# Design review: a minibinder against a Peregrinibacteria ACT domain-containing protein

The starting design is a 63-residue minibinder that sets three strands and a helix against an ACT domain-containing protein from unclassified Candidatus Peregrinibacteria. Every structure here is computed, and every effect on binding comes from a prediction model's assessment of the interface, with nothing measured.

Target sequence, possibly one domain of the protein: MATDIYTNELLDKQHSLRYIMILAKNVVGILNRIASLMRRKRYNMEEVSVSFDNNNRAHILLAVDGRLIDVQHLINLFMKLHDVFEAYDATFQNEKLYNAFYVLEKNEKSFKEYPKDTVRIVKVNGSYKGIFMVPLEETTEFLKFLRSRGSDYEHRLLSLI

Starting binder: SDEKTYDVFVIRFDDNGVPFDIFFVVKDGDKFDVSASFIGYGGADDEAIEAFFNAAQYYLKNR

Predicted complex (target, then binder):
């Protein structure tokens, strides 16, 4: 069974992602300092998600390409930054990590053909945008389904605290 | 069974060509947490990153 080259590259990329959680003091410029470190190393931040807790701390989640970046070395660099309390590889500790998928369909009933339930459907310009919360460990299979169906989609990293 | 009930509200911004989303996640009718994300680039300018962080802070403060 043949899968096109672009789908295979997408799935390989998704499989290669590593997720670094950074627990830092919620101060002005903290994310820019992290981004500056990444820029100096010429490391790409594939995606960034930020959440905040009740103890004046920011939970910064970075998605990086584990094929290109030494994740443990990068974690060690983050731990040297002022106002960073903790940094660790969250890739395999992802019970509260999701991808929010936005899928566009012309017919609202089309979402019944999906392997997961939507958490919300919004009407947009005569079409329907279905929102799915997909656990990180299920993302590759969901992407495969979307690609095989030819769905119009986008996704964002979503962290619940 | 163990199915969690979530409702998710998304506000999308496009600031200087950098799109990002703010999520409000509600579990079982309780207002919960704010999470923000964007698709980032190693070369994204500091203004866009700062706008992202400030927007997330704003919605946290006003949840």
């Amino acid at each position: 069974m043949a899968t096109d080259i672009y789908t295979n590259e997408l799935l390989d990329k998704q499989h290669s992602l590593r997720y670094i959680m950074i627990l830092a003091k919620n101060v002005v410029g903290i994310l820019n300092r992290i981004a500056s470190l990444m820029r100096r190393k010429r490391y790409n931040m594939e995606e960034v998600s930020v959440s905040f807790d009740n103890n004046n701390r920011a939970h910064i989640l970075l998605a990086v390409d584990g094929r290109l970046i030494d994740v443990q070395h990068l974690i060690n660099l983050f731990m040297k930054l002022h106002d960073v309390f903790e940094a660790y590889d969250a890739t395999f500790q992802n019970e509260k990590l999701y991808n929010a998928f936005y899928v566009l369909e012309k017919n609202e009933k089309s979402f019944k053909e999906y392997p997961k339930d939507t958490v919300r459907i919004v009407k947009v310009n005569g079409s329907y945008k279905g929102i799915f919360m997909v656990p990180l460990e299920e993302t590759t299979e969901f992407l495969k389904f979307l690609r095989s169906r030819g769905s119009d989609y986008e996704h964002r990293l979503l962290s619940l605290i | 069974s163990d199915e969690k009930t979530y409702d998710v509200f998304v506000i999308r911004f496009d600031d200087n060509g950098v799109p990002f989303d703010i999520f409000f996640v509600v579990k079982d009718g309780d207002k919960f947490d704010v999470s923000a994300s964007f698709i980032g680039y190693g070369g994204a300018d500091d203004e866009a990153i700062e706008a992202f962080f400030n927007a997330a802070q704003y919605y946290l403060k006003n949840r």

The binder's third strand pairs with the target strand carrying V48 and V50. Its first two strands cover target Y102, M133 and L158, with salt bridges to R120, E154 and R156. Its helix lies across target I30, L31 and F52. Each candidate below modifies the current lead, initially this design, and is judged against it.

## A56S+L60V

Binder A56 and L60 sit in the helix, both against target F52. Changing them to serine and valine is predicted to be tolerated, without a gain, so the lead stays. Both new residues still reach target F52, and binder S37 gains a hydrogen bond to target E47. This end of the helix seems to accept modest changes.

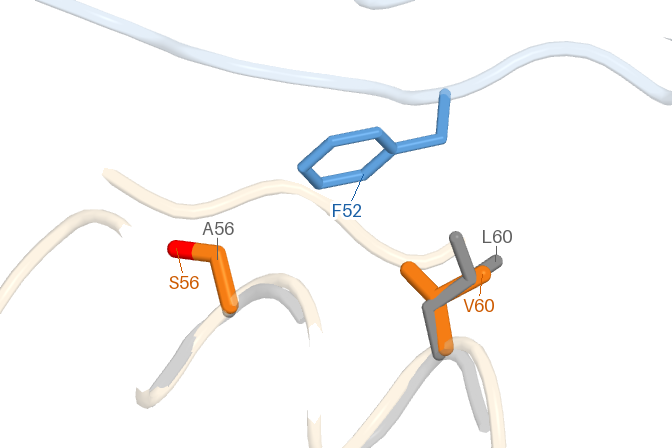
A56S and L60V beside target F52, with old side chains gray, new ones orange and target residues blue. In every panel, a dashed line is a polar contact in that particular model; the discussion ignores those that don't recur across predictions.

## R12M+S37G

In the binder's first strand, R12 forms a salt bridge with target E154, close to the like charge of target R156. Third-strand S37 touches target S49 and hydrogen-bonds to the backbone of target L157. Predicted affinity falls with this pair. The candidate cannot be placed reliably; the lost charge pairing or a more flexible strand could be responsible.

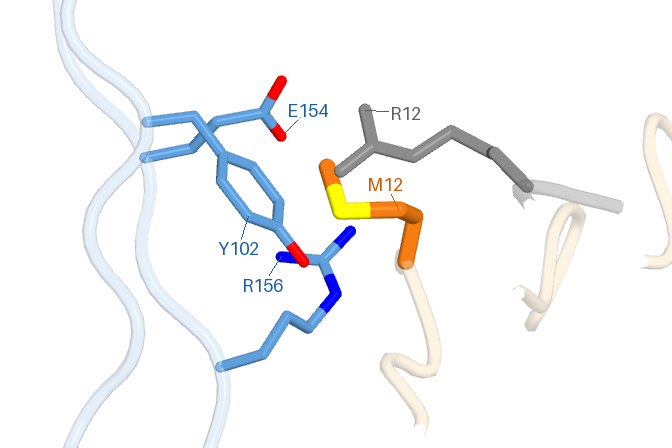
R12M overlaid on the lead's pose, with target Y102, E154 and R156.

## F32L

Binder F32 occupies a loop and has no consistent contact with the target. Leucine leaves predicted affinity essentially unchanged and is not carried forward. It finds no lasting partner either, which probably explains the indifference.

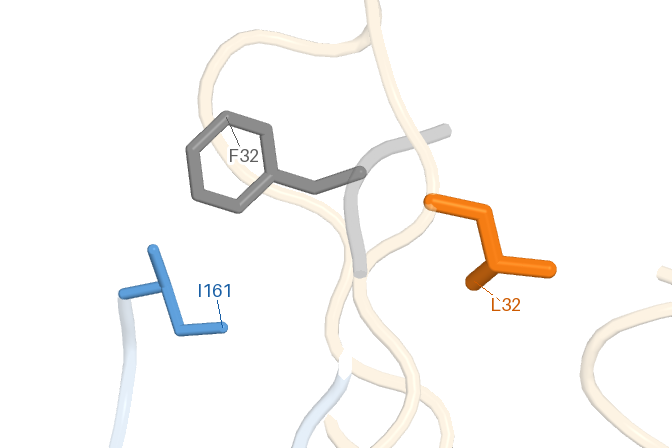
F32L near target I161.

## R12I+G40Y

This candidate replaces binder R12, the partner of target E154, and loop residue G40, whose backbone hydrogen-bonds to that of target E46. The combination is strongly disfavored by the calculation, and no dependable pose emerges. Isoleucine cannot keep the salt bridge, and tyrosine may distort the loop, but their effects cannot be separated.

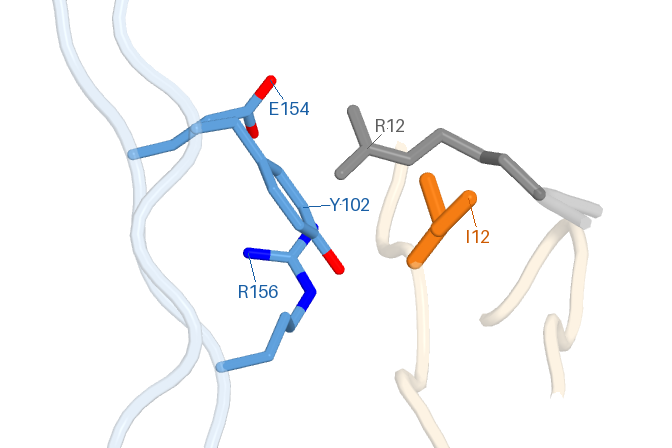
R12I superimposed on the lead's pose, with target Y102, E154 and R156.

## F23E

Binder F23, in the second strand, nestles among target A100, Y102, R156 and L158. With glutamate there, the design is predicted to bind more weakly. Its placement is uncertain, but burying a charge in this largely nonpolar site probably costs more than the nearby arginine can repay.

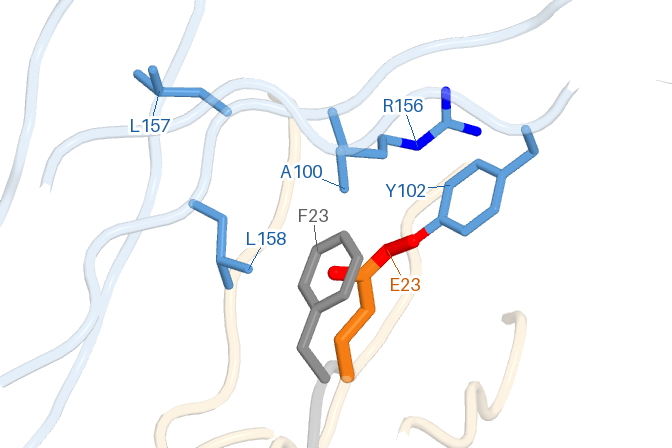
F23E among target A100, Y102, R156, L157 and L158.

## V34F+F38H

Both substitutions lie in the binder's third strand. V34 only grazes target V50, S51 and F52, while F38 rests on target V48 and pairs with its backbone. Together they are expected to reduce affinity. With no trustworthy pose, crowding at position 34 and lost hydrophobicity at 38 both remain possible causes.

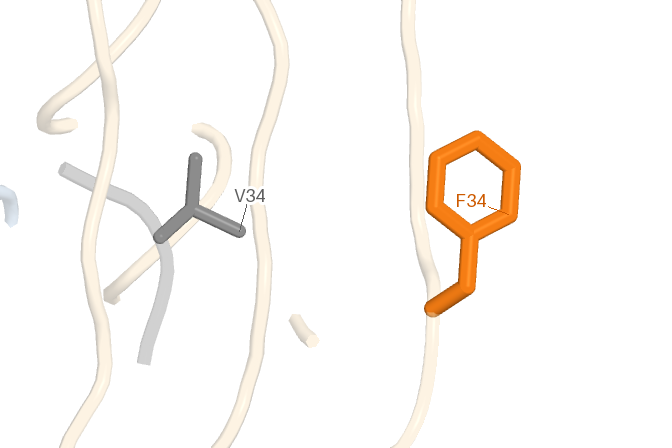
V34F overlaid on the lead's pose, with no target residue close enough to draw.

## Y6W+A36W

Binder loop residue Y6 leans on target M133 and L160, and third-strand A36 makes backbone hydrogen bonds with target S49 and V50. Tryptophan at both sites is predicted to be damaging. The binding geometry is unresolved, though either large ring might keep the surfaces from closing.

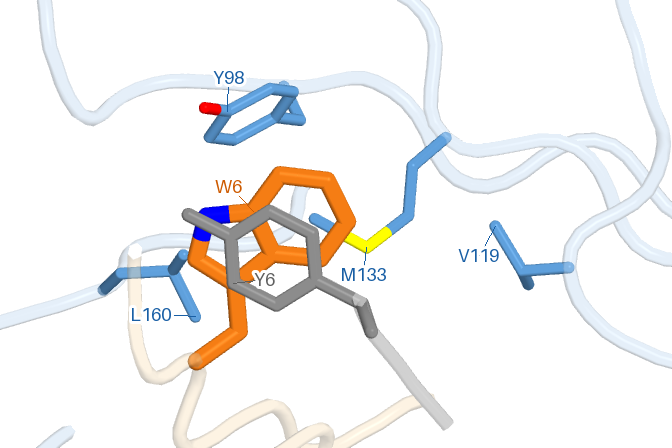
Y6W laid onto the lead's pose, with target Y98, V119, M133 and L160.

## Y6F

Here binder Y6, beside target M133 and L160, loses only its hydroxyl. Predicted affinity rises, and this candidate becomes the current lead. F6 keeps those neighbors and adds target Y98 and V119, although binder S35 loses its hydrogen bonds to target S49 and S51. A plain phenyl ring probably suits this hydrophobic patch because it has no polar group to strip of water.

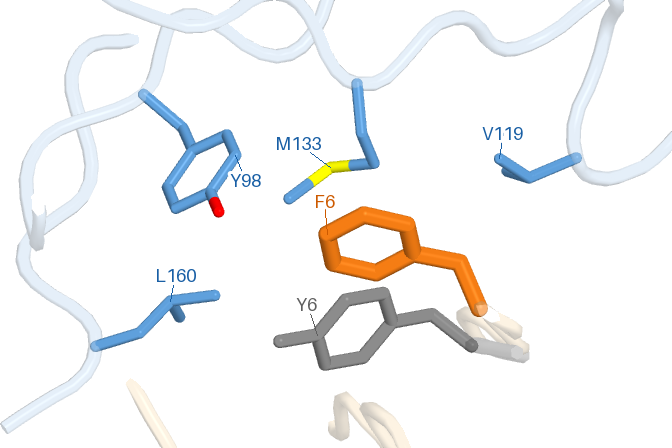
Y6F with target Y98, V119, M133 and L160.

## E3K

Binder E3 lies in the N-terminal loop, without a regular partner on the target. Reversing its charge is expected to reduce affinity sharply, and the complex loses a well-defined pose. The contacts do not explain this; longer-range electrostatics is one possibility.

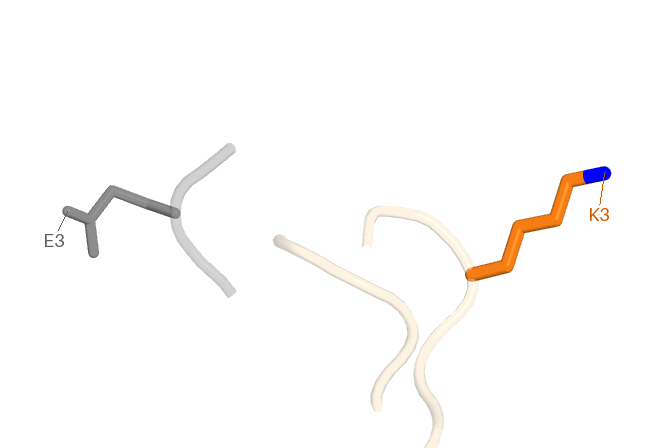
E3K overlaid on the lead's pose, with no target residue near enough to show.

## F23H

Histidine replaces the binder ring lying against target A100, Y102, R156 and L158. This candidate is predicted to bind much more weakly. H23 hydrogen-bonds to target Y102 but loses target A100, while binder D21 gives up its own bond to Y102 and binder V8 loses contact with target V119 and R120. A new polar contact apparently cannot replace the fit of the larger nonpolar ring.

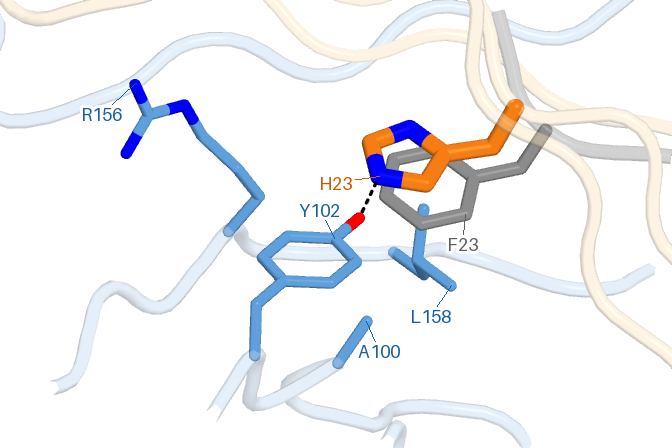
F23H with target A100, Y102, R156 and L158.

## D33Q+I39K

In the current lead, third-strand D33 just brushes target S51. Binder loop residue I39 contacts target M45 and V48 and shares a backbone hydrogen bond with target E46. The pair is neutral in the calculation and is not kept. Q33 now hydrogen-bonds to target S51 and the backbone of S159 and I161, and K39 to target H155. Repulsion between K39 and target R156, along with the lost isoleucine contacts, may offset these additions.

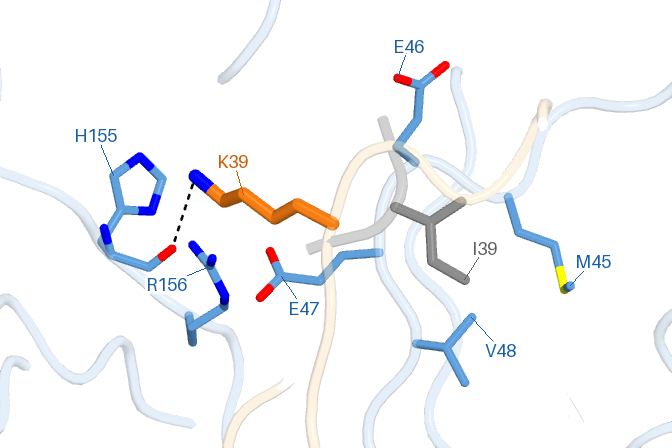
I39K with target M45, E46, E47, V48, H155 and R156.

## F53M

From the binder's helix, F53 reaches into a pocket formed by target I30, L31, V50, F52 and A58. Predicted affinity falls steeply with methionine. No reliable pose is available, but a slender, flexible side chain probably fills this space less well than a ring.

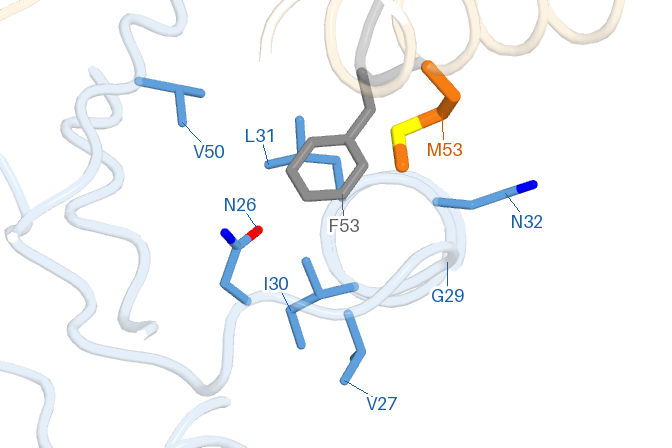
F53M with nearby target residues, including N26, I30, L31 and V50.

## A56D

Aspartate replaces the binder's helical A56, whose methyl group meets target F52. The substitution is predicted to be severely damaging and leaves the binder's placement uncertain. Since serine was tolerated alongside L60V, the likely problem is a larger, charged group pressed against the aromatic ring.

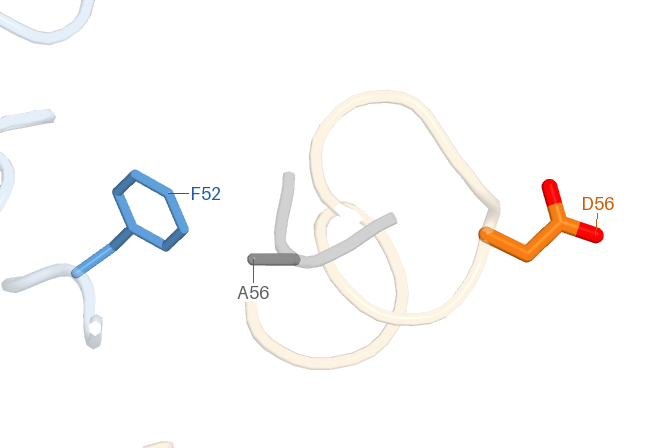
A56D superimposed on the lead's pose, beside target F52.

## Y41V+F53Y

Binder loop residue Y41 makes only glancing contact with target N44 and E46, while binder F53 fills the pocket around target I30 and L31. This pair is predicted to be highly advantageous and joins Y6F in the current lead.

V41 settles against target M45, E47 and V48. Y53 keeps the pocket contacts and adds a hydrogen bond to target N26, and binder S35 and S37 gain bonds to target S51 and E47, respectively. Valine may let the loop sit closer, while tyrosine seems to match a hydrophobic pocket with a polar rim. Neither is tested alone, so the credit belongs to the pair.

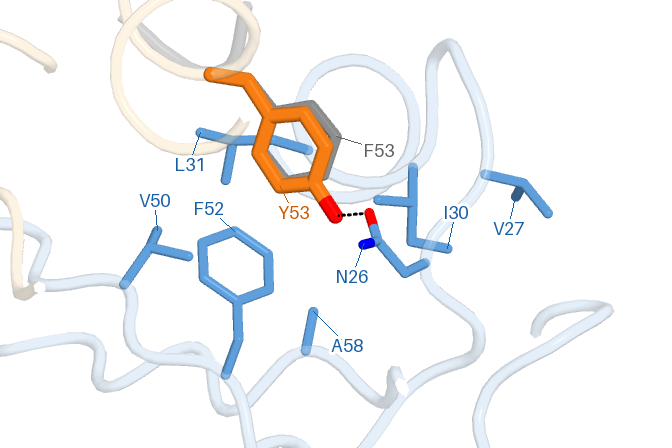
F53Y with target N26, V27, I30, L31, V50, F52 and A58.

## F38L

In the current lead, third-strand F38 engages target V48 through backbone hydrogen bonding. The calculation disfavors leucine here. That bond survives, but binder S37 and I39 lose contact with target E47, and binder G42 loses its backbone bond to target M45. The ring may therefore help position the end of the strand and the following loop.

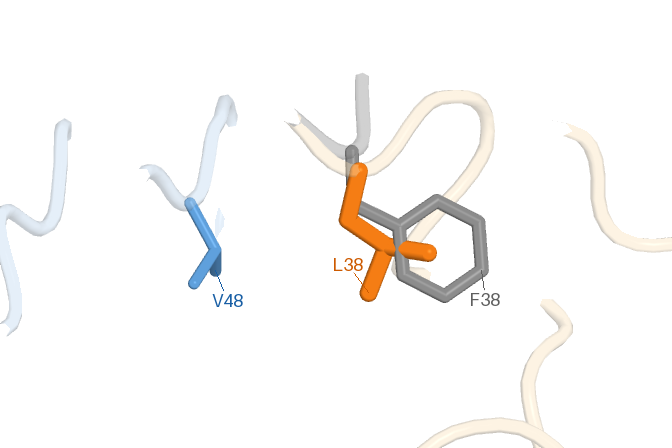
F38L beside target V48.

## A56G

This substitution removes the methyl group that binder A56 presents to target F52. Predicted affinity drops a long way. G56 hardly reaches the ring, and a new hydrogen bond between binder R63 and target N54 does not compensate. Position 56 appears to need a small, uncharged side chain, and glycine may also loosen the helix.

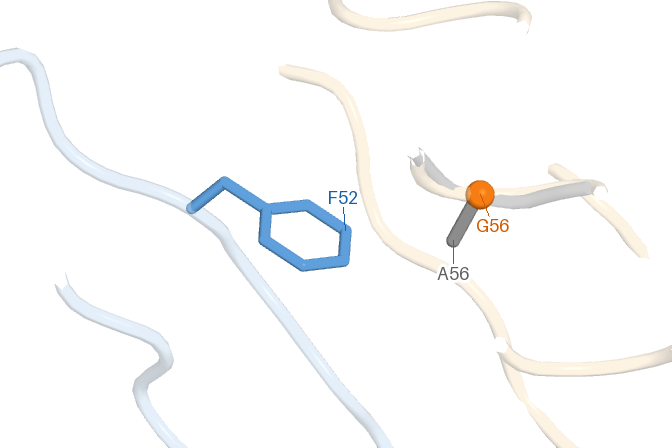
A56G beside target F52.

## F23H+D33Q

Binder F23 still sits among target A100, Y102, R156 and L158, while binder D33 now skims target I161. Changing both is expected to reduce affinity. Q33 engages target L160 and I161. H23 loses target A100 and R156 and again takes over from binder D21 in bonding to target Y102. Given its earlier result alone, histidine is the likelier cause.

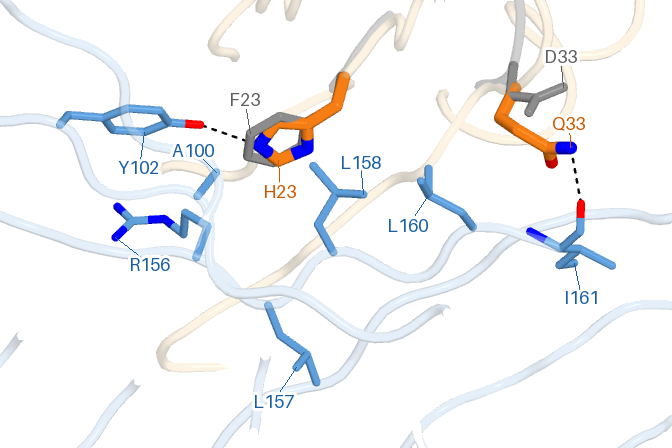
F23H and D33Q with target A100, Y102, R156, L157, L158, L160 and I161.

## D33Q

Binder D33, marginally in contact with target I161, now changes alone. Glutamine is predicted to be tolerated, with no clear benefit, and the lead stands. Q33 hydrogen-bonds to target S51 and the backbone of S159 and I161, but binder S35 loses its contacts with target L158 and S159, suggesting an even exchange. This also points to F23H as the liability in the preceding pair.

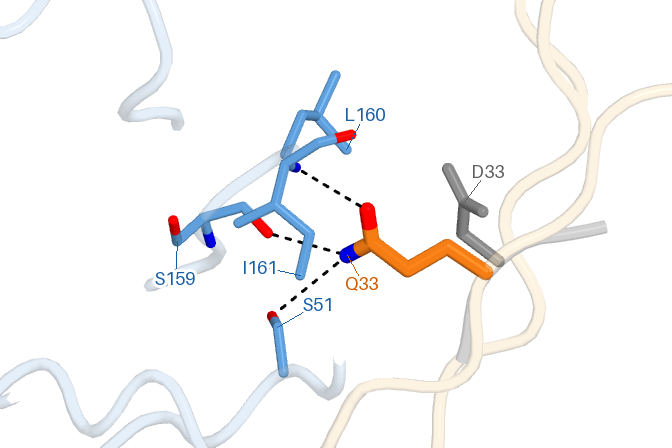
D33Q with target S51, S159, L160 and I161.

## The resulting design: Y6F+Y41V+F53Y

The best design overall carries Y6F+Y41V+F53Y. It is predicted to bind far more tightly than the start, and its interface is modelled with confidence.

Final binder: SDEKTFDVFVIRFDDNGVPFDIFFVVKDGDKFDVSASFIGVGGADDEAIEAFYNAAQYYLKNR

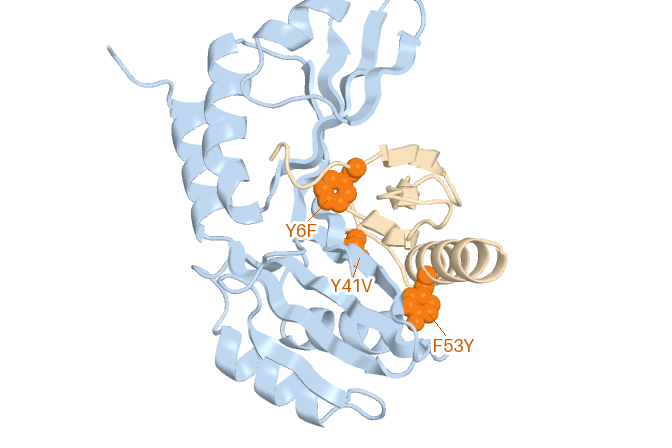
The whole final complex, with the target pale blue, the binder pale orange and the side chains that differ from the start as orange spheres.

## What this target wants from a binder

The predictions favor a binder strand paired with target V48 to V50, flanked by well-fitted aromatic rings. Along that strand, binder A36 and F38 supply backbone bonds, with phenylalanine preferred to leucine at 38, and S35 and S37 add polar contacts. On one side, phenylalanine is favored at binder position 6, against target Y98 and L160, and at 23, against target Y102 and L158. On the other, position 53 calls for an aromatic ring, best as tyrosine reaching target N26 in combination with valine at loop position 41. Binder position 56 suits a small, uncharged side chain against target F52.

The favored design also keeps salt bridges from binder D7, R12, D21 and D46 to target R120, E154, R156 and R39, respectively, although none is tested in isolation.

The calculations argue against glutamate or histidine at binder position 23, methionine at 53, aspartate or glycine at 56 and, for unclear reasons, lysine at 3. Replacing R12 and adding bulk at 34, 36 or 40 are disfavored too, but only on the evidence of paired substitutions. Extra hydrogen bonds at the edge of the interface, as from binder Q33, bring no predicted gain on their own.